# Designing a minibinder against a DUF86 domain-containing protein

The target is a DUF86 domain-containing protein from a Planctomycetota bacterium, and the binder is a 70-residue minibinder that meets it with two helices. All structures and binding effects described here are computed, and none is measured in a laboratory.

Target sequence: MNRALLAQKLAQIATCLEEMEPLLGTRLAEFRSTPGHFRLAERDVQLTVDSAVDVNNHLILEAGRQPPETYFDTFLALAQLGALSQALARKLARTTGLRNRIVHEYETVDLGVLHGALREFVRGYRQYIRAVRRRVGI

Starting binder sequence: MKTKKEIYEELREKVDKAEDEVQDLIGAYRKIGSPEGKEEVKRLKAVYSALEDVSDELDLLVREEEEKEQ

The two are predicted to dock like this:
Amino acid sequence: MNRALLAQKLAQIATCLEEMEPLLGTRLAEFRSTPGHFRLAERDVQLTVDSAVDVNNHLILEAGRQPPETYFDTFLALAQLGALSQALARKLARTTGLRNRIVHEYETVDLGVLHGALREFVRGYRQYIRAVRRRVGI
Amino acid sequence: MKTKKEIYEELREKVDKAEDEVQDLIGAYRKIGSPEGKEEVKRLKAVYSALEDVSDELDLLVREEEEKEQ
Repeated sequence: MNRALLAQKLAQIATCLEEMEPLLGTRLAEFRSTPGHFRLAERDVQLTVDSAVDVNNHLILEAGRQPPETYFDTFLALAQLGALSQALARKLARTTGLRNRIVHEYETVDLGVLHGALREFVRGYRQYIRAVRRRVGI
Repeated sequence: MKTKKEIYEELREKVDKAEDEVQDLIGAYRKIGSPEGKEEVKRLKAVYSALEDVSDELDLLVREEEEKEQ
């Protein structure tokens, strides 16, 4: 168990969530018209999901299991290991769809969808951090 | 008929929604920036933290019910 690596990844997620927190109070019109807002949100969503998948893969390997091929399934695997409840795992697994749209839809991401998803995203990943810290003892 | 797991999940969702409302109120007071607003933010952060603790405890109850299923 590499506790220092896990703590570093969780701190990176926490920083992304803190950066997105002020965006939760913005109106959609302001969000759409402010590149600094939606570019920050796109970056931090991608970094959050990617960092969480790194943590998921580490915990899956430490449990003696083969990591799944998809980001989505790594969250479900954490529920099977008891690190996340099934409900939280499914909620977080669905955020990989948002991340995939950001990465693969280079010309346009629906900013209304992104803006509308941020609150649940931030709350869900705060819950993720707390659940993983409890599991690992950090 | 709801299982214990479903009851705990529903309670957690209600607590999560309360967290969102407290977060919005914190944001509103921060924009105002008055001395009274700063004191309200301090108090509301304590409320938010308490709600997170309740949410975590409900998550543990959900996990315990999941363990009984296997």

The target's site includes a helical face bearing R119, R123, R126, Q127, R130 and R134. It also takes in a loop from G82 to S85, the following helix with Q86, A87, L88 and K91, and E21 from earlier in the chain. Each candidate is made from the current lead, the best design so far, and compared with it. The starting binder is the first lead.

Candidate 1 changes R to Y at position 12, E to D at position 52 and L to Y at position 60. The binder's R12 lies near the like-charged target R130, E52 forms a salt bridge with that arginine, and L60 rests against target R134. Predicted binding is greatly reduced. The model finds no reliable placement for the binder, and the three effects cannot be separated.

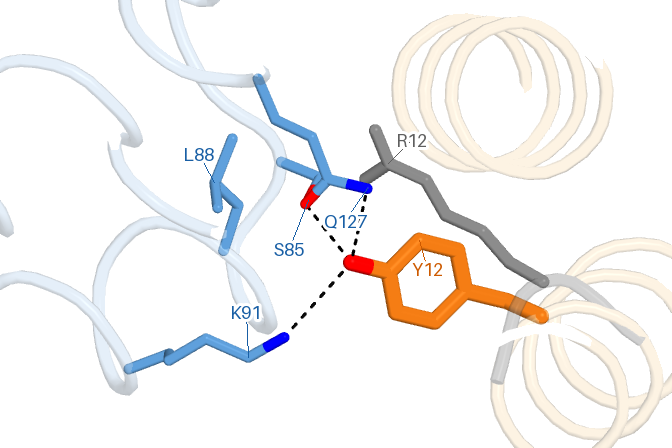
R to Y at position 12, with the old side chain in gray, the new one in orange, and target S85, L88, K91 and Q127 in blue. Dashes in these pictures mark polar contacts in a single prediction; only those that persist from model to model count as bonds in the text.

Candidate 2 changes D to L at position 16, D to N at position 20 and D to E at position 59. The first two aspartates, on helix 1, pair with target R123, while D59 on helix 2 hydrogen-bonds to target S85. The modelled interaction gets much weaker, with no dependable pose. Removing two negative charges beside an arginine is a plausible cause, though no change is isolated.

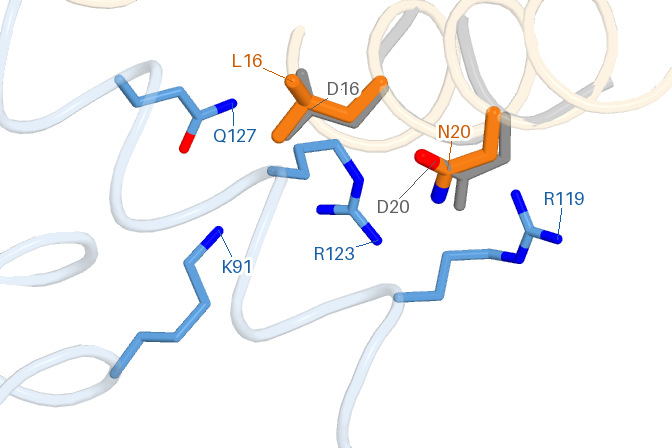
D to L at position 16 and D to N at position 20, overlaid on the lead's pose beside target K91, R119, R123 and Q127.

Candidate 3 changes E to D at position 66, late in helix 2. The glutamate lies against target S85 and Q86 and hydrogen-bonds to the Q86 backbone. Predicted binding is sharply reduced, and the binder's placement becomes uncertain. Aspartate keeps the charge but is one carbon shorter, so in this setting it may struggle to reach the backbone.

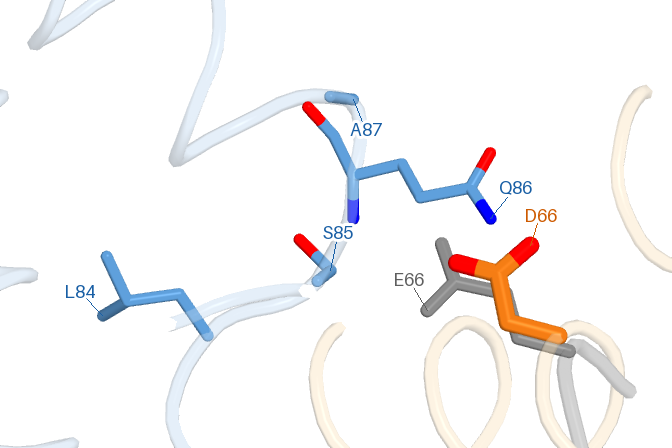
E to D at position 66, overlaid on the lead's pose beside target L84, S85, Q86 and A87.

Candidate 4 changes R to H at position 30, D to Q at position 59 and L to W at position 60. In that order, the old residues graze target E21, hydrogen-bond to target S85 and lean on target R134. The result is a far weaker modelled interaction, without a trustworthy pose. Tryptophan's bulk or either lost charge could be responsible.

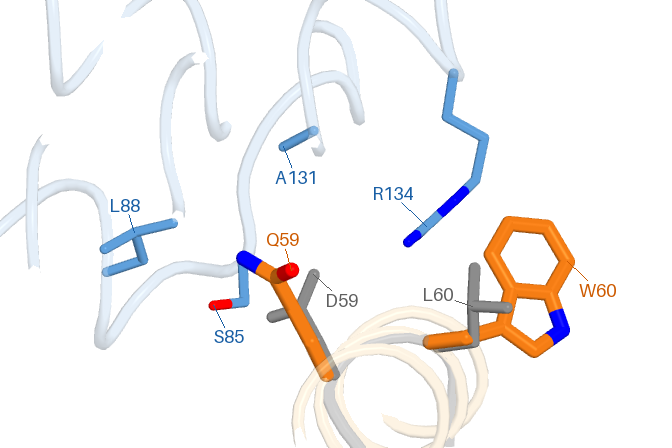
D to Q at position 59 and L to W at position 60, overlaid on the lead's pose beside target S85, L88, A131 and R134.

Candidate 5 changes D to Q at position 16 and L to V at position 60. The aspartate makes a salt bridge with target R123 and a hydrogen bond with target Q127, and the leucine contacts target R134. Predicted binding is reduced, and the new contacts cannot be read reliably. Glutamine cannot make a salt bridge and valine has less reach than leucine, so either may contribute.

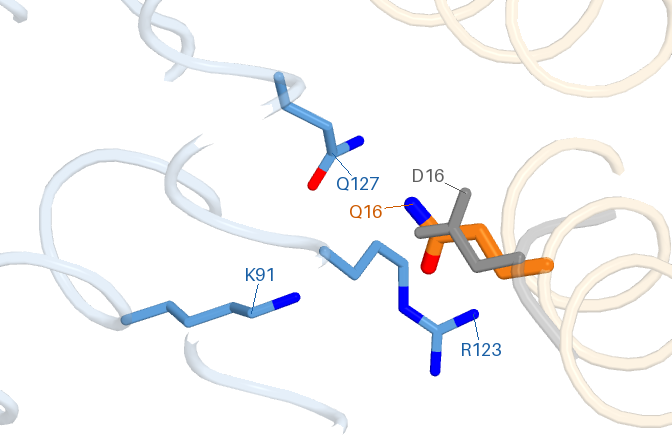
D to Q at position 16, with target K91, R123 and Q127.

Candidate 6 changes R to K at position 12, where the helix 1 arginine sits close to target R130. Predicted binding is improved, and this becomes the current lead. The lysine hydrogen-bonds to target Q127, and the close approach to R130 is gone. Since the charge is still positive, the benefit probably comes from placing a smaller charged group more comfortably.

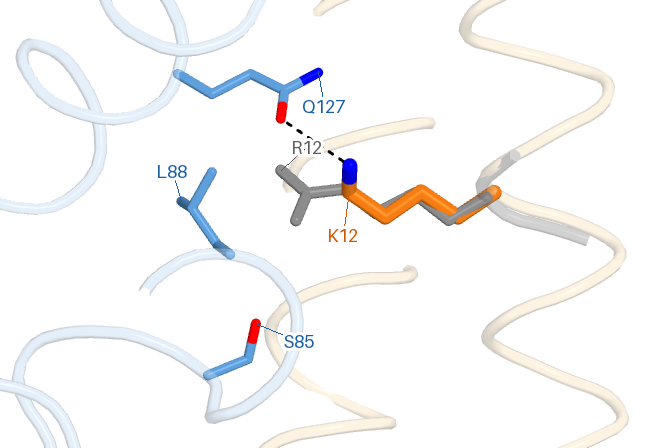
R to K at position 12, with target S85, L88 and Q127.

Candidate 7 changes K to D at position 12 and V to I at position 62. The lysine bonds to target Q127, and the valine only brushes target S85. The modelled interaction gets weaker. Isoleucine is just as peripheral, while the aspartate merely grazes target K91. The binder's D16 and Y48 also lose hydrogen bonds to target Q127 and R126, and new salt bridges elsewhere apparently do not make up for these losses.

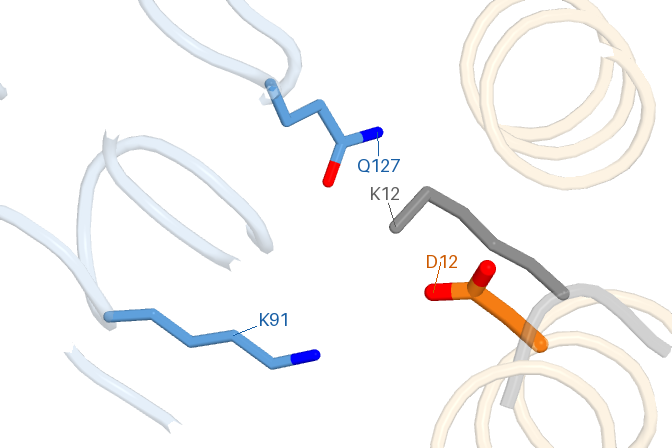
K to D at position 12, with target K91 and Q127.

Candidate 8 changes R to E at position 63, on helix 2, where the current lead's arginine lies against target L84 and S85. Predicted binding is greatly reduced, and no convincing pose emerges. One possible reason is that the target loop presents backbone carbonyl oxygens, which would disfavor a negative side chain with no hydrogen to donate.

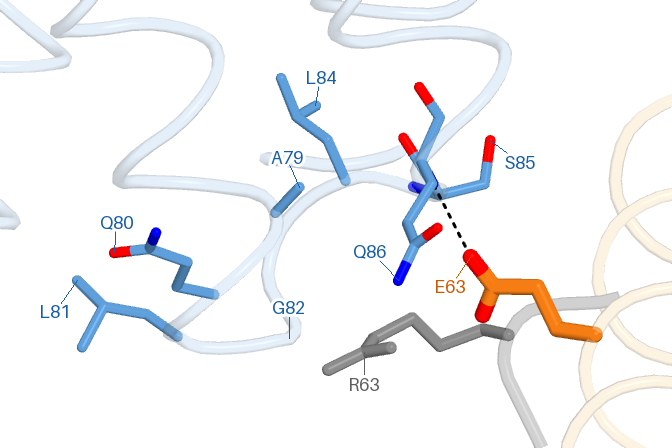
R to E at position 63, with target residues including G82, L84, S85 and Q86.

Candidate 9 changes R to Q at position 63 and E to D at position 66. The arginine contacts target L84 and S85, and the glutamate bonds to the backbone of target Q86. The modelled interaction gets stronger, and both changes are carried forward. The binder's Q63 hydrogen-bonds to the target G82 backbone, D66 keeps the bond to target Q86, and L60 regains contact with target R134. The same aspartate fares badly in candidate 3, so its effect seems to depend on context: Q63, K12 or both may let the shorter side chain reach.

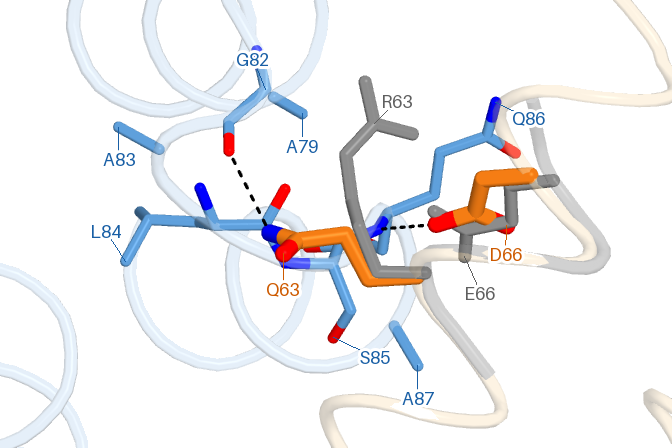
R to Q at position 63 and E to D at position 66, with target A79 and G82 through A87.

Candidate 10 changes D to Y at position 16, L to E at position 60 and D to Q at position 66. The old residues respectively pair with target R123, rest on target R134 and bond to the target Q86 backbone. Predicted binding is much reduced, leaving the pose unresolved. Losing the salt bridge at position 16 would fit candidates 2 and 5, but all three carry other changes too.

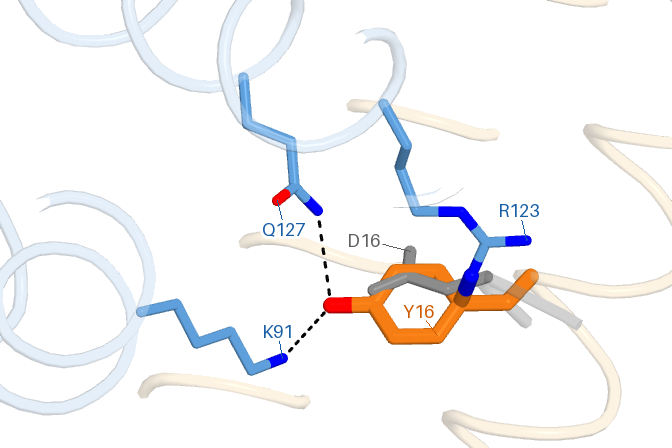
D to Y at position 16, with target K91, R123 and Q127.

Candidate 11 changes E to W at position 13, S to N at position 55 and D to Y at position 66. The glutamate forms a salt bridge with target K91, the serine skims target Q127, and the aspartate holds the target Q86 backbone. The modelled interaction becomes far weaker, and the binder cannot be placed with confidence. Two large aromatic rings may be poor substitutes for acids that make specific polar contacts.

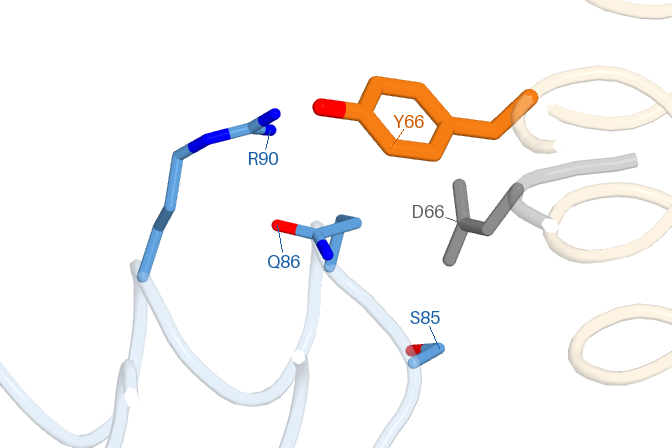
D to Y at position 66, with target S85, Q86 and R90.

Candidate 12 changes E to R at position 13, the helix 1 partner of target K91. Predicted binding is strongly reduced. The arginine finds no lasting contact, and the binder's K5, D16 and Q23 lose hydrogen bonds, although its Y48 and D59 gain contacts. Reversing the charge probably turns attraction to K91 into repulsion and unsettles helix 1.

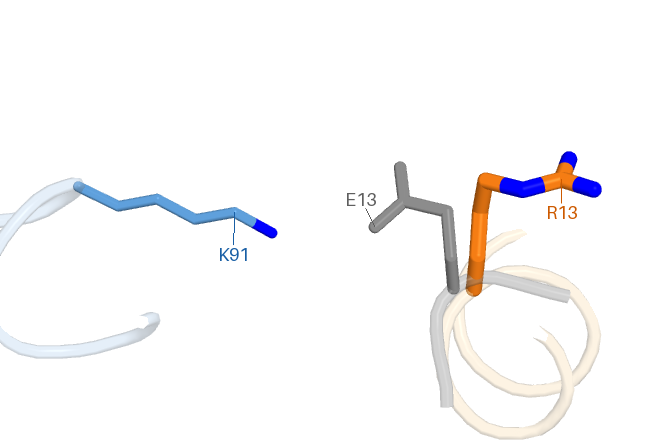
E to R at position 13, with target K91.

Candidate 13 changes D to L at position 66 and E to M at position 69. The aspartate hydrogen-bonds to the backbone of target Q86, a residue the glutamate hardly reaches. A much weaker modelled interaction follows, with no well-defined pose. Leucine's side chain cannot form that hydrogen bond, which is a likely cost, though the methionine may also matter.

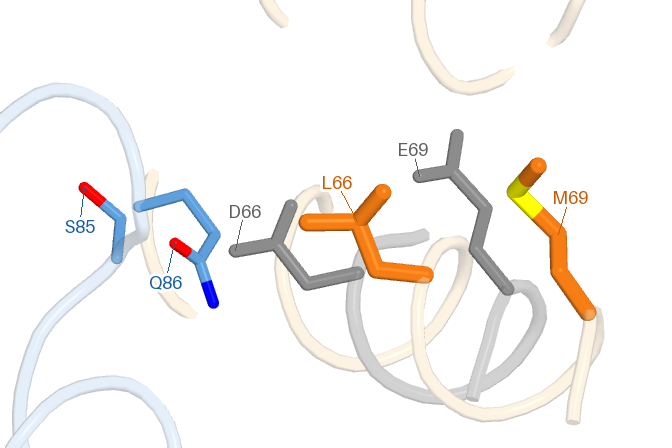
D to L at position 66 and E to M at position 69, with target S85 and Q86.

Candidate 14 changes D to F at position 20, where the aspartate lies against target R119 and forms a salt bridge with target R123. Predicted binding is greatly reduced, and the model settles on no reliable arrangement. This single change suggests that the spot between the arginines suits a small acid far better than a bulky neutral ring.

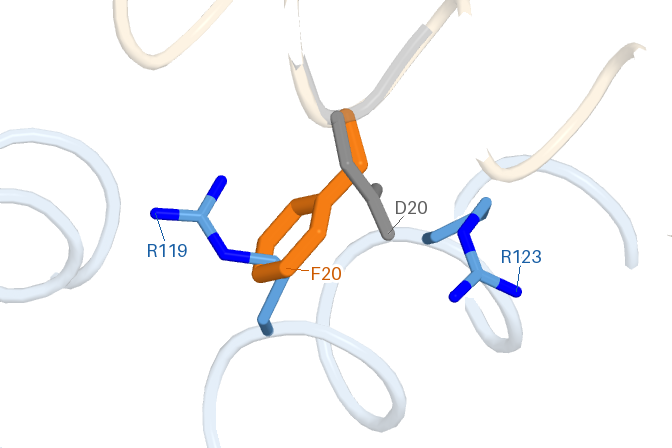
D to F at position 20, overlaid on the lead's pose beside target R119 and R123.

Candidate 15 changes V to H at position 62, where the valine has only glancing contact with target S85. Predicted binding is essentially unchanged, and the current lead keeps its valine. The histidine settles against target S85 and A87, but the binder's E13 loses its salt bridge to target K91. The gain and loss may roughly cancel.

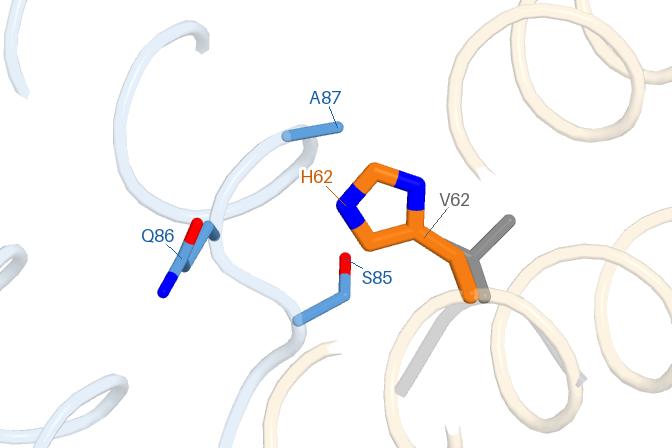
V to H at position 62, with target S85, Q86 and A87.

Candidate 16 changes K to E at position 14, A to L at position 18 and D to E at position 59. The first two have no consistent target contact, and the aspartate hydrogen-bonds to target S85. Predicted binding is improved, so all three enter the current lead. The binder's E59 bonds to both the side chain and backbone of target S85 and touches target L88, while Q63 moves its backbone bond from target G82 to A83. Glutamate's extra reach is a plausible reason, and its companions in candidate 2 may mask that benefit. Positions 14 and 18 still lack steady contacts but could help through overall charge or helix stability.

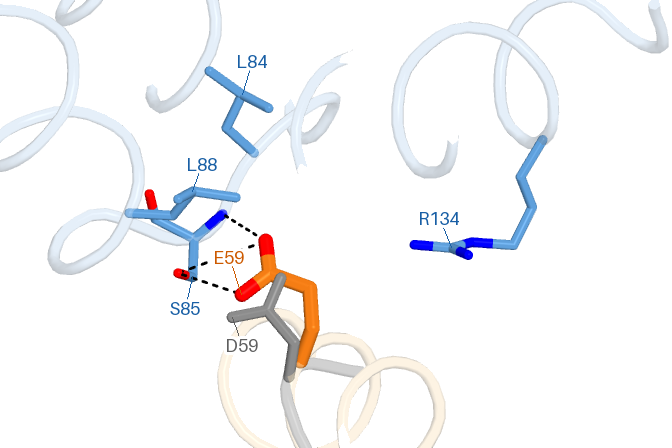
D to E at position 59, with target L84, S85, L88 and R134.

Candidate 17 changes K to Q at position 31 and D to E at position 56. The lysine has no regular target partner, and the aspartate forms a salt bridge with target R130. The modelled interaction gets much weaker. The glutamate keeps that bridge and the glutamine grazes target R27, so local contacts do not explain the drop. Despite some new contacts elsewhere, the binder's E13, D16 and Y48 lose their links to target K91, Q127 and R126, which suggests a shift across the interface.

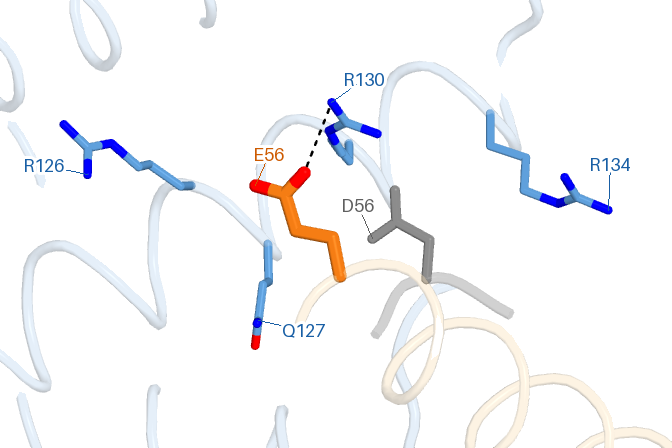
D to E at position 56, with target R126, Q127, R130 and R134.

The best design overall is candidate 16, with a confidently modelled interface and predicted binding far better than at the start. It carries R to K at position 12, K to E at position 14, A to L at position 18, D to E at position 59, R to Q at position 63 and E to D at position 66.

Final binder sequence: MKTKKEIYEELKEEVDKLEDEVQDLIGAYRKIGSPEGKEEVKRLKAVYSALEDVSDELELLVQEEDEKEQ

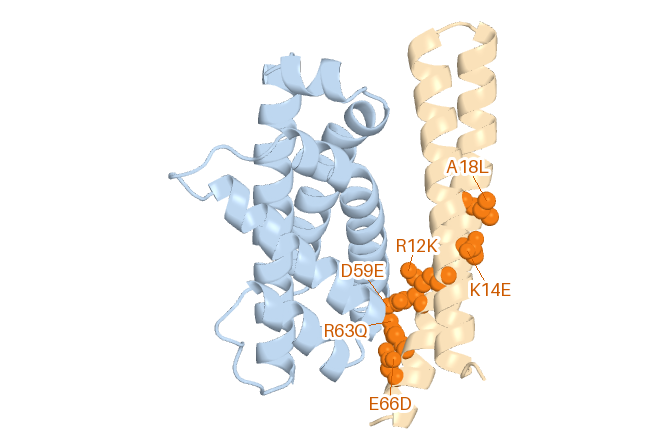
The whole final complex, with the target in pale blue, the binder in pale orange and the side chains that differ from the start as orange spheres.

Against this target, the predictions favor acids placed opposite its positive side chains. The binder's E13 meets target K91, D16 and D20 meet target R123, D24 meets target R119, and E52 and D56 meet target R130. Single changes support this at positions 13 and 20, while the rest relies on contacts or combined changes. At position 12, a lysine that bonds to target Q127 is preferred to arginine. The binder's K5, Q23, R30 and Y48 add polar contacts, and no candidate that replaces its L60, beside target R134, does as well as its lead.

Along the target loop, the predictions favor polar side chains that reach the backbone: glutamate at binder position 59, glutamine at 63 and an acid at 66, whose best length seems to depend on the rest of the design. They argue against a positive charge at position 13, a bulky ring at 20 and an acid at 63, and less directly against losing the acids at 16 and 66. Even swaps between aspartate and glutamate need checking in context, because reach appears to matter here along with charge.